# Substitutions in a nanobody against an HTH hxlR-type domain-containing protein

The target is an HTH hxlR-type domain-containing protein from unclassified Mesorhizobium.

Target sequence: MQSETRKPATVADESGAGRPAATVEDGVPAQAKKRNPTLLRLLAGRWKCEIMLLLAERTRRFGELRRNLPGVTQQMLATQLRALEANGLVERTVHAETRPRVEYCLTPAGYALQPIFDEIDRWCDAHWDAVAAKDGDEGGTPG

Starting nanobody, numbered sequentially like the target: DVQLVESGGGLVQPGGSLRLSCAASESILSKYVIAWYRQGPGEQRELVAVINDEDRKIYADSVKGRFTISRDNAKNMVYLLMSNLRPEDTAVYYCNRVSKGPWGQGTQVTVSS

Co-folded model of the target and the binder:
């Protein structure tokens, strides 16, 4: 018997792996309770959502992305694209032609997020005026 | 601004087939990523299939090998051919231009054993 990962082997009365090493309860692993805040941090940042929205429309090259993101530098865009790739939301594709073409698109996970973005937009439609009235103190955006 | 209208849903038995259609009000389907999503009772809307502007196709794992997305530019249509249907495929199916546009009314697919 083991739960997934190694657990501290301490005093026994709850093992089972013992009580301090409480196992899955109510069907929700402890890791799942942390994934929602981690996803929000992964999507935080000035350009990530905008990049994903541009790629949701169609495939794009680096230069097209840069031209459609006013104020982004080349280094900032490259950093955000690498982060989105590493997180499995964006895919970089090299087309093997006489001149190789590099294009970006969303992954299945990236496309699956789009209904969530739509619900966020609906929430903003209903509440943004109240939130914007409080802008003077950096309303809750990271950064 | 472009309206997408879904059609072709219905009641089928397990193992059956249906073809869903997505019609656009303007000739724009070849320029954009078009996707099918579905939503079962009490569930979140989930991705089913995508066709991008270069005809690359992406499928959710639950439908790979059973569903085929395609585009007919002459008719301004995107299709979802669903084969070997299962009760868990029962849902309202939505066609959407991923980056924009409101969700349509969808088309109901019911697979009843």
């Amino acid at each position: 018997m083991q739960s997934e990962t190694r657990k501290p082997a301490t005093v026994a009365d709850e093992s089972g792996a013992g009580r301090p090493a409480a196992t899955v309860e109510d069907g929700v692993p402890a890791q799942a309770k942390k994934r929602n805040p981690t996803l929000l941090r992964l999507l935080a940042g000035r350009w990530k959502c905008e990049i994903m929205l541009l790629l949701a429309e169609r495939t794009r090259r680096f230069g097209e992305l840069r031209r459609n993101l006013p104020g982004v530098t080349q280094q900032m865009l490259a950093t955000q694209l690498r982060a989105l790739e590493a997180n499995g939301l964006v895919e970089r594709t090299v087309h093997a032609e006489t001149r190789p073409r590099v294009e970006y698109c969303l992954t299945p996970a990236g496309y699956a997020l789009q209904p969530i973005f739509d619900e966020i937009d609906r929430w903003c439609d209903a509440h943004w005026d109240a939130v914007a009235a409080k802008d003077g103190d950096e309303g809750g955006t990271p950064g | 601004d472009v309206q997408l209208v879904e059609s072709g849903g219905g009641l089928v038995q397990p193992g059956g087939s249906l073809r869903l259609s997505c019609a656009a009000s303007e000739s724009i389907l070849s320029k954009y990523v078009i996707a099918w999503y579905r939503q079962g009772p009490g569930e979140q809307r989930e991705l089913v299939a995508v066709i991008n502007d270069e005809d690359r196709k992406i499928y959710a794992d639950s439908v790979k090998g059973r569903f085929t997305i395609s585009r007919d530019n002459a008719k301004n249509m995107v299709y979802l051919l669903m084969s070997n249907l299962r009760p868990e495929d029962t849902a309202v199916y939505y066609c959407n231009r991923v980056s924009k546009g409101p969700w349509g009314q969808g088309t109901q697919v019911t697979v009843s054993s």

All structures and effects here are computational, so each outcome came from a prediction rather than an assay.

## Trial 1: V98P

After the substitution of V to P at position 98, in CDR3, predicted affinity was higher than for the starting design. Valine had contacted target A56, Y111 and Q114, and proline kept the latter two. The contacts did not explain the gain, though proline's ring may have stiffened the loop. This design became the reference.

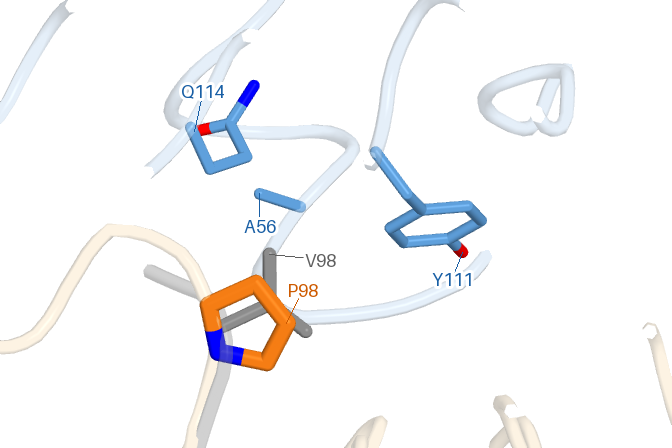
V98P near target A56, Y111 and Q114, with the old side chain gray, the new one orange and target residues blue. The close-ups each come from a single predicted structure, whose polar contacts are dashed; some don't hold up in repeat predictions, and the text doesn't count them.

## Trial 2: I58M, S99F, K100Y

Next came I to M at position 58, S to F at 99 and K to Y at 100. Predicted affinity improved.

In CDR3, S99 and K100 had only grazed the target. F99 nestled among target L53, A56, Y111, L113, Q114 and F117, its backbone hydrogen-bonding to Q114. Y100 lay against target L53, A56 and E57 and hydrogen-bonded to the L53 backbone. In CDR2, M58 kept target P108 and exchanged Y111 for T107. Covering a largely nonpolar helical surface with aromatic rings plausibly helped, although no substitution was isolated. All three joined P98 in the new reference.

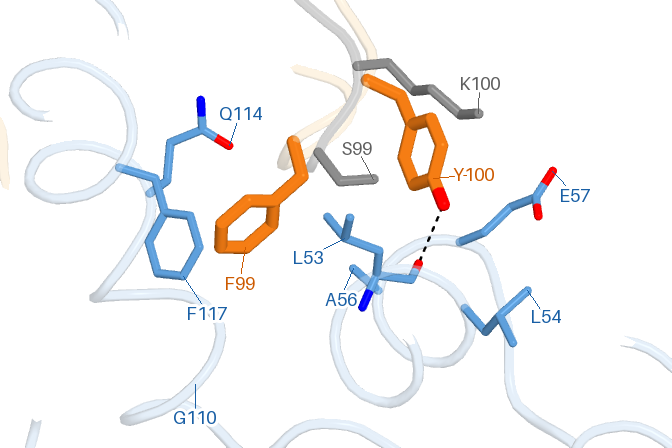
S99F and K100Y near target L53, A56, E57, Q114 and F117.

## Trial 3: N52T

Bearing N to T at position 52, the binder was predicted to bind about as strongly as the reference. Both small polar residues merely brushed target T59, so probably little was at stake. The reference stayed.

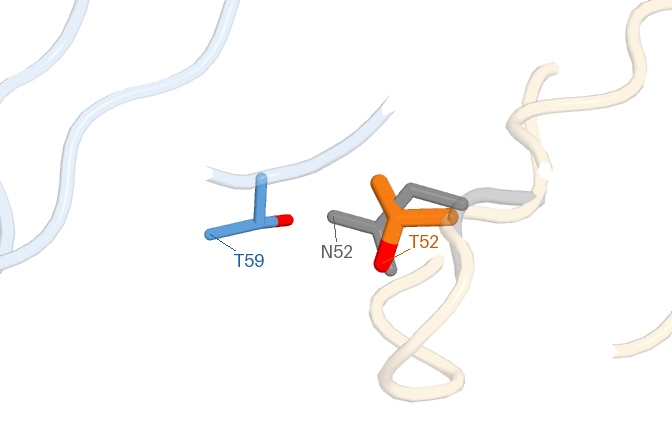
N52T beside target T59.

## Trial 4: V50T, D53N, P98I

For the binder carrying V to T at position 50, D to N at 53 and P to I at 98, predicted association was strongly disfavored relative to the reference. Binder V50 and P98 had rested against target Y111, while D53 had hydrogen-bonded to target T59. The variant could not be placed reliably, so its contacts were unknown, and it was dropped.

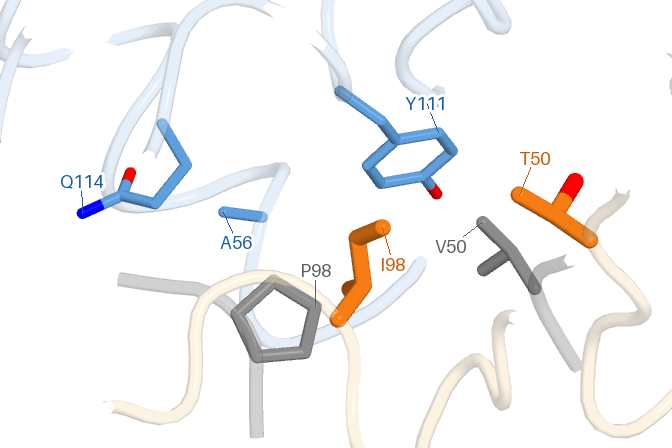
P98I and V50T with target A56, Y111 and Q114.

## Trial 5: D53H, R56W, Y100N

When D to H at position 53, R to W at 56 and Y to N at 100 were introduced, the modelled complex was far weaker. H53 lost aspartate's hydrogen bonds to target T59. W56 met target T93 but could not replace arginine's salt bridge to E91, and N100 lost tyrosine's hold on target L53 and A56. Any of these losses could have mattered, and the reference stood.

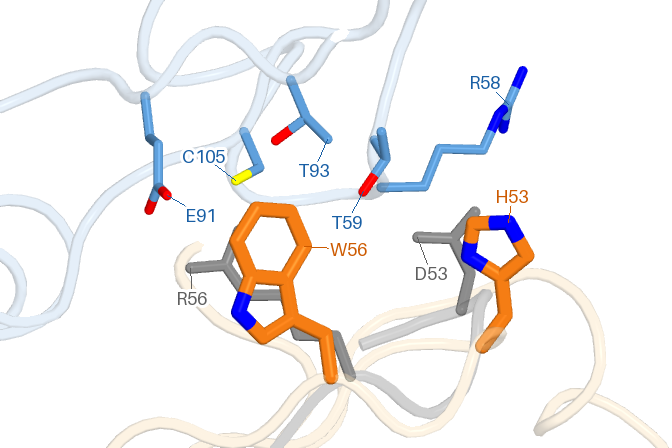
R56W and D53H near target R58, T59, E91 and T93.

## Trial 6: V33E, P98N, F99V

After V to E at position 33, P to N at 98 and F to V at 99, predicted affinity was much lower. All three original residues had contacted target Y111. Adding charge and polarity there while shrinking residue 99 may have spoiled the nonpolar fit, but no trustworthy binding mode emerged to check this. Nothing was kept.

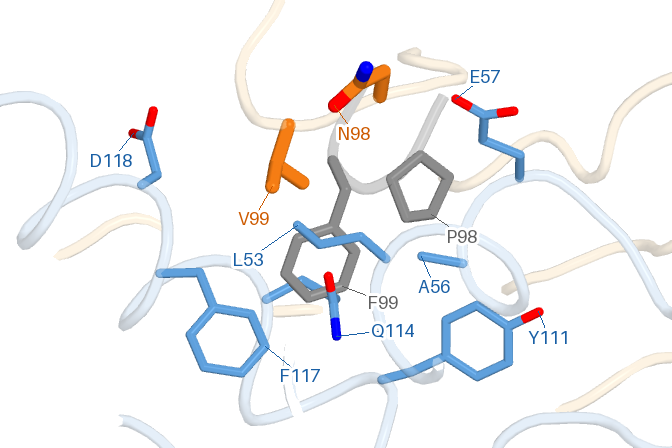
F99V and P98N near target L53, A56, Y111, Q114 and F117.

## Trial 7: V33N, E54L, R56K

This trial combined V to N at position 33, E to L at 54 and R to K at 56. Predicted affinity was roughly maintained.

In CDR1, N33 stayed against target Y111 and added hydrogen bonds to it and to the backbone of target L55 and A56. K56 preserved the salt bridge to target E91. L54 gave up a salt bridge to target R101 but also removed a negative charge near E103. Gains and losses may have cancelled, and the reference was retained.

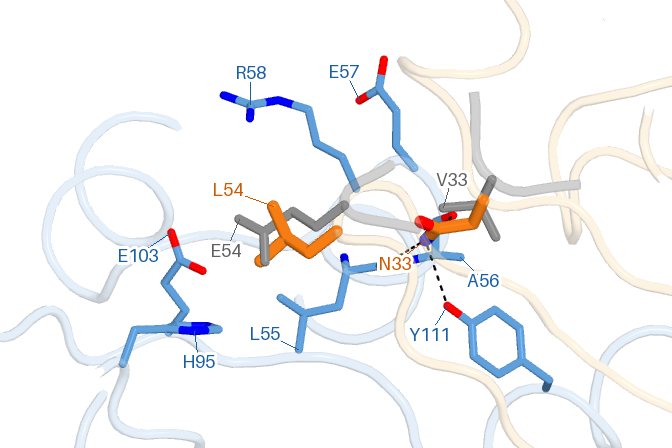
V33N and E54L with target L55, A56, E103 and Y111.

## Trial 8: E54S, R56Y, F99L

Bearing E to S at position 54, R to Y at 56 and F to L at 99, the binder was expected to bind far less strongly. The salt bridges to target R101 and E91 both vanished, and Y56 found no lasting partner. L99 reached target M52 but lost Y111 and L113. The damage could have arisen in either loop, and the variant was set aside.

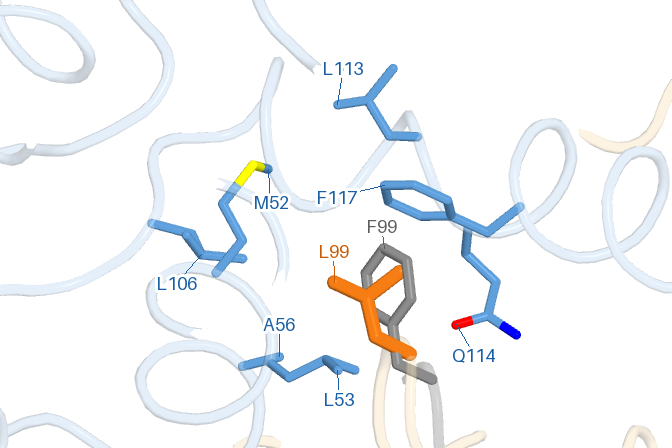
F99L among target M52, L53, A56, L113, Q114 and F117.

## Trial 9: K31E

For the binder carrying K to E at position 31, predicted association was on par with the reference, which stayed. Lysine had made no persistent contact, and glutamate only skimmed target E57 and R58. This position seemed too peripheral for a charge reversal to matter.

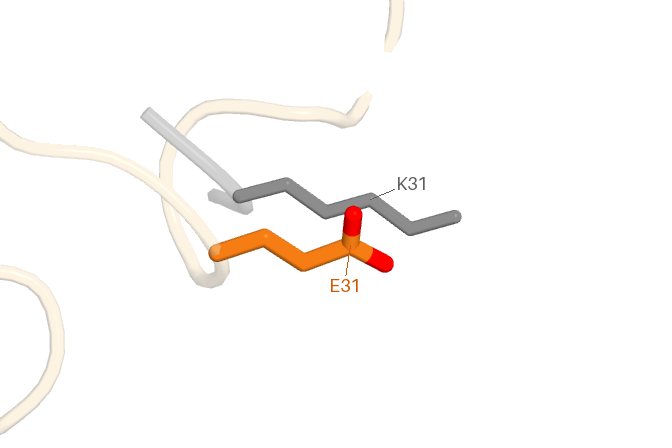
K31E, with no target residue close enough to be drawn.

## Trial 10: N52R, R56Q, Y100N

When N to R at position 52, R to Q at 56 and Y to N at 100 were introduced, the predicted complex was much weaker. R52 reached target C105, but the binder shifted on the target. Neutral Q56 lost the salt bridge to target E91, and N100 made only faint contact with target A56 and E57. Positions 56 and 100 had again changed together, so their effects could not be separated. The reference held.

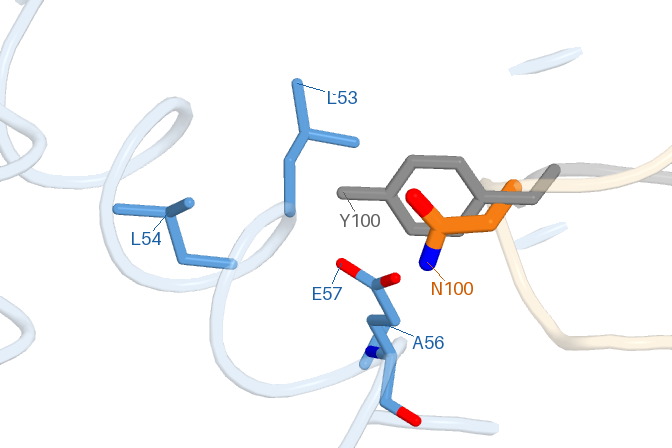
Y100N near target L53, L54, A56 and E57.

## Trial 11: F99I

After F to I at position 99, predicted affinity was lower. Isoleucine kept target L53, A56 and Q114, including the hydrogen bond, but lost Y111, L113 and F117. Binder R97 also lost its salt bridge to target E57. This single substitution suggested that the site needed phenylalanine's reach as well as its hydrophobicity, and F99 stayed.

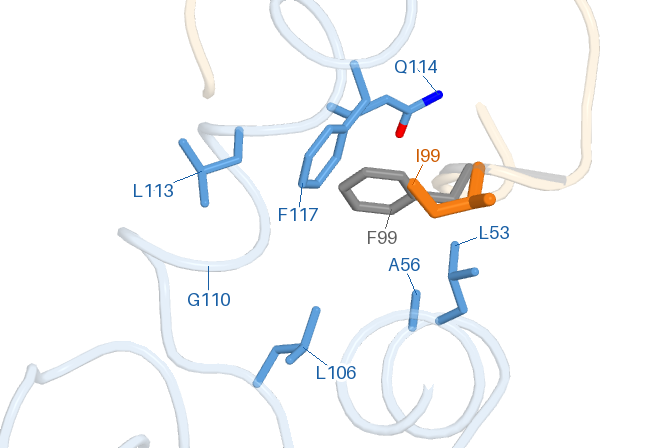
F99I among target L53, A56, L113, Q114 and F117.

## Trial 12: N96G, P98S, F99M

The substitutions were N to G at position 96, P to S at 98 and F to M at 99. Predicted affinity worsened sharply. G96 lost a marginal contact with target Q114, S98 left target Y111, and M99 retained only Q114, without the hydrogen bond. More flexible residues may have loosened CDR3. None was carried forward.

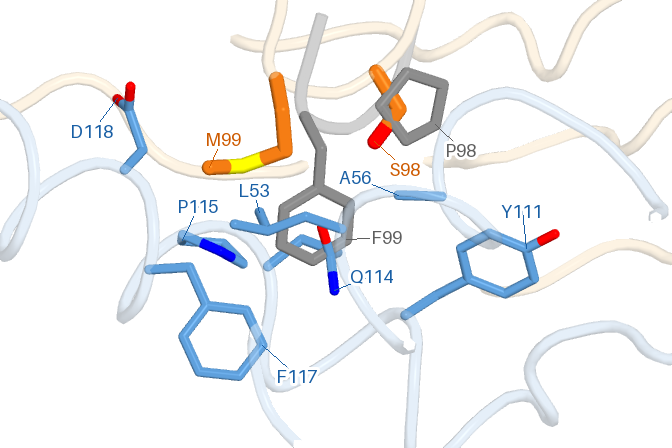
F99M and P98S near target L53, A56, Y111, Q114 and F117.

## Trial 13: F99L

Bearing only F to L at position 99, the binder was predicted to bind less strongly and was not kept. Leucine held target L53, A56, Q114 and F117 but missed Y111 and L113, as isoleucine had. The drop was smaller than in trial 8, implying that the substitutions at 54 and 56 had together added a cost there.

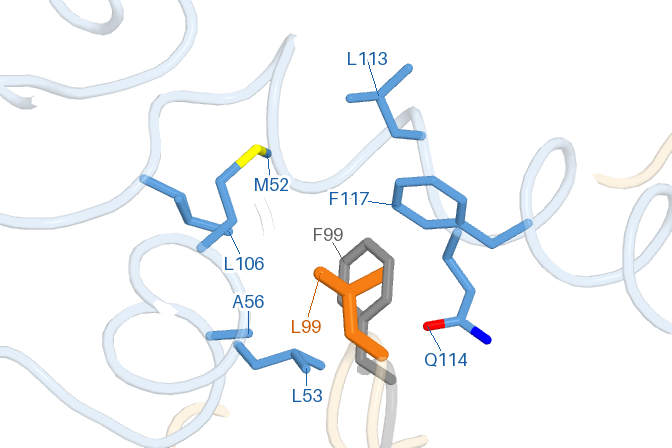
F99L with target L53, A56, L113, Q114 and F117.

## Trial 14: V33L, D53T, Y59F

For the binder carrying V to L at position 33, D to T at 53 and Y to F at 59, modelled association was heavily disfavored. L33 kept target Y111 and added E57, while F59, like tyrosine, hardly met target P108. T53 lost the hydrogen bonds to target T59, and neighboring binder E54 lost its salt bridge to target R101. Position 53 was therefore the likeliest cause, though it was not isolated. The reference remained.

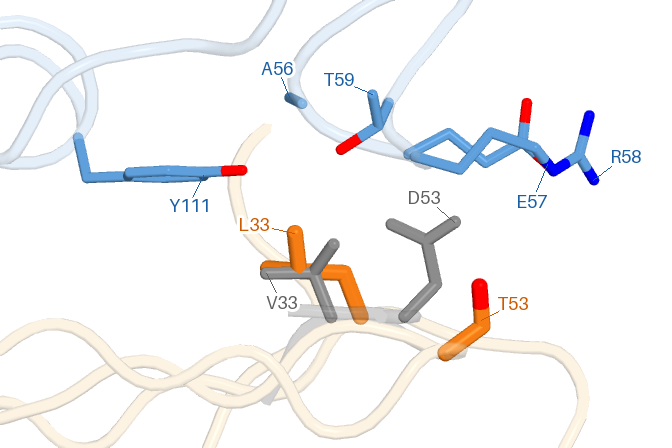
V33L and D53T near target E57, R58, T59 and Y111.

## Trial 15: V50E, D53G, P98V

When V to E at position 50, D to G at 53 and P to V at 98 were introduced, the predicted complex was far weaker, with no dependable placement of the binder. The substitutions put a charge where valine had met target Y111, removed the side chain that had engaged target T59, and undid the substitution from trial 1. Each was a plausible liability, and none was adopted.

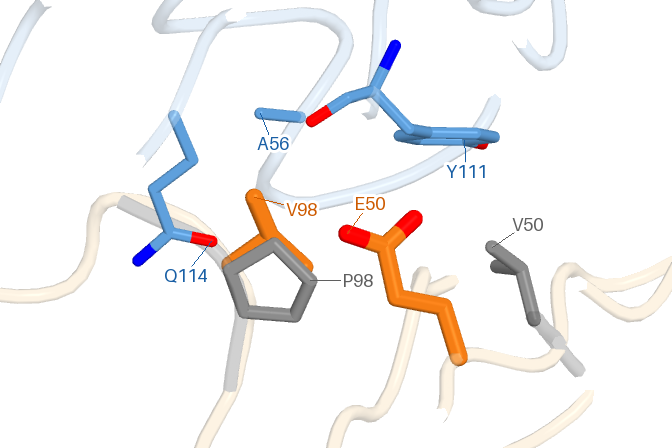
P98V and V50E with target A56, Y111 and Q114.

## Trial 16: D53S, E54L, M58L

After D to S at position 53, E to L at 54 and M to L at 58, predicted affinity was much lower. S53 touched target R58 but lacked the hydrogen bonds to T59. L54 lost the salt bridge to target R101, and L58 kept target P108 but lost T107. Since L54 had been tolerated in trial 7, albeit with different partners, suspicion fell on positions 53 and 58. The reference was unchanged.

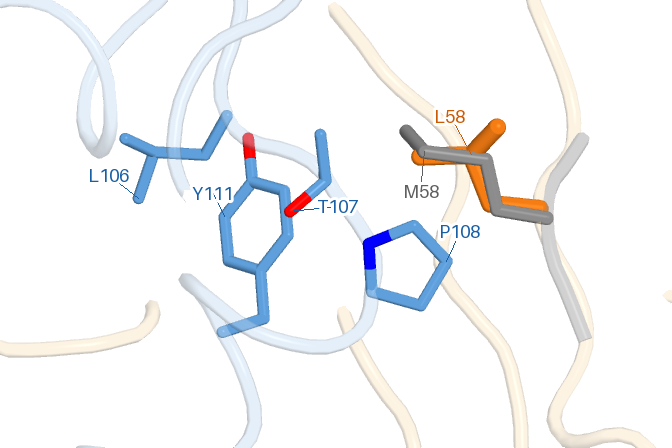
M58L near target L106, T107, P108 and Y111.

## What the predictions favored

The best design came from trial 2 and carried M58, P98, F99 and Y100, with a confidently modelled interface.

Final sequence: DVQLVESGGGLVQPGGSLRLSCAASESILSKYVIAWYRQGPGEQRELVAVINDEDRKMYADSVKGRFTISRDNAKNMVYLLMSNLRPEDTAVYYCNRPFYGPWGQGTQVTVSS

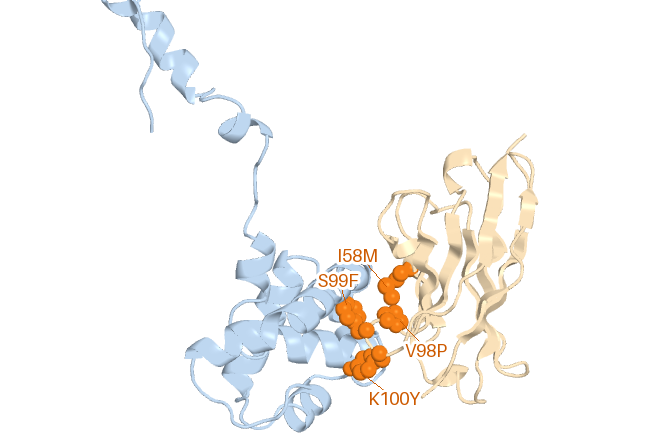
The whole final complex, with the target pale blue, the binder pale orange and side chains that differ from the start as orange spheres.

The predictions favored a binder that covered the target's helical surface around L53, A56, Y111 and Q114. Single substitutions supported proline over valine at binder position 98, and phenylalanine over leucine or isoleucine at 99. Aromatic Y100 and nonpolar V50 and M58 accompanied them, although their individual contributions were untested. Binder framework residues Y37, R45, L47 and W103 completed the contact along target P108 to D118.

In CDR2, the predictions favored aspartate at 53, hydrogen-bonded to target T59, and a positive side chain at 56, paired with target E91. Every variant that gave up either fared far worse, though always alongside other substitutions. Positions 31 and 52 tolerated glutamate and threonine respectively, and N33 and L54 were tolerated together with K56. The changes to avoid were replacing the ring at 99 with an aliphatic side chain and, less certainly, losing D53, neutralizing position 56, shrinking Y100, or placing negative charge against target Y111.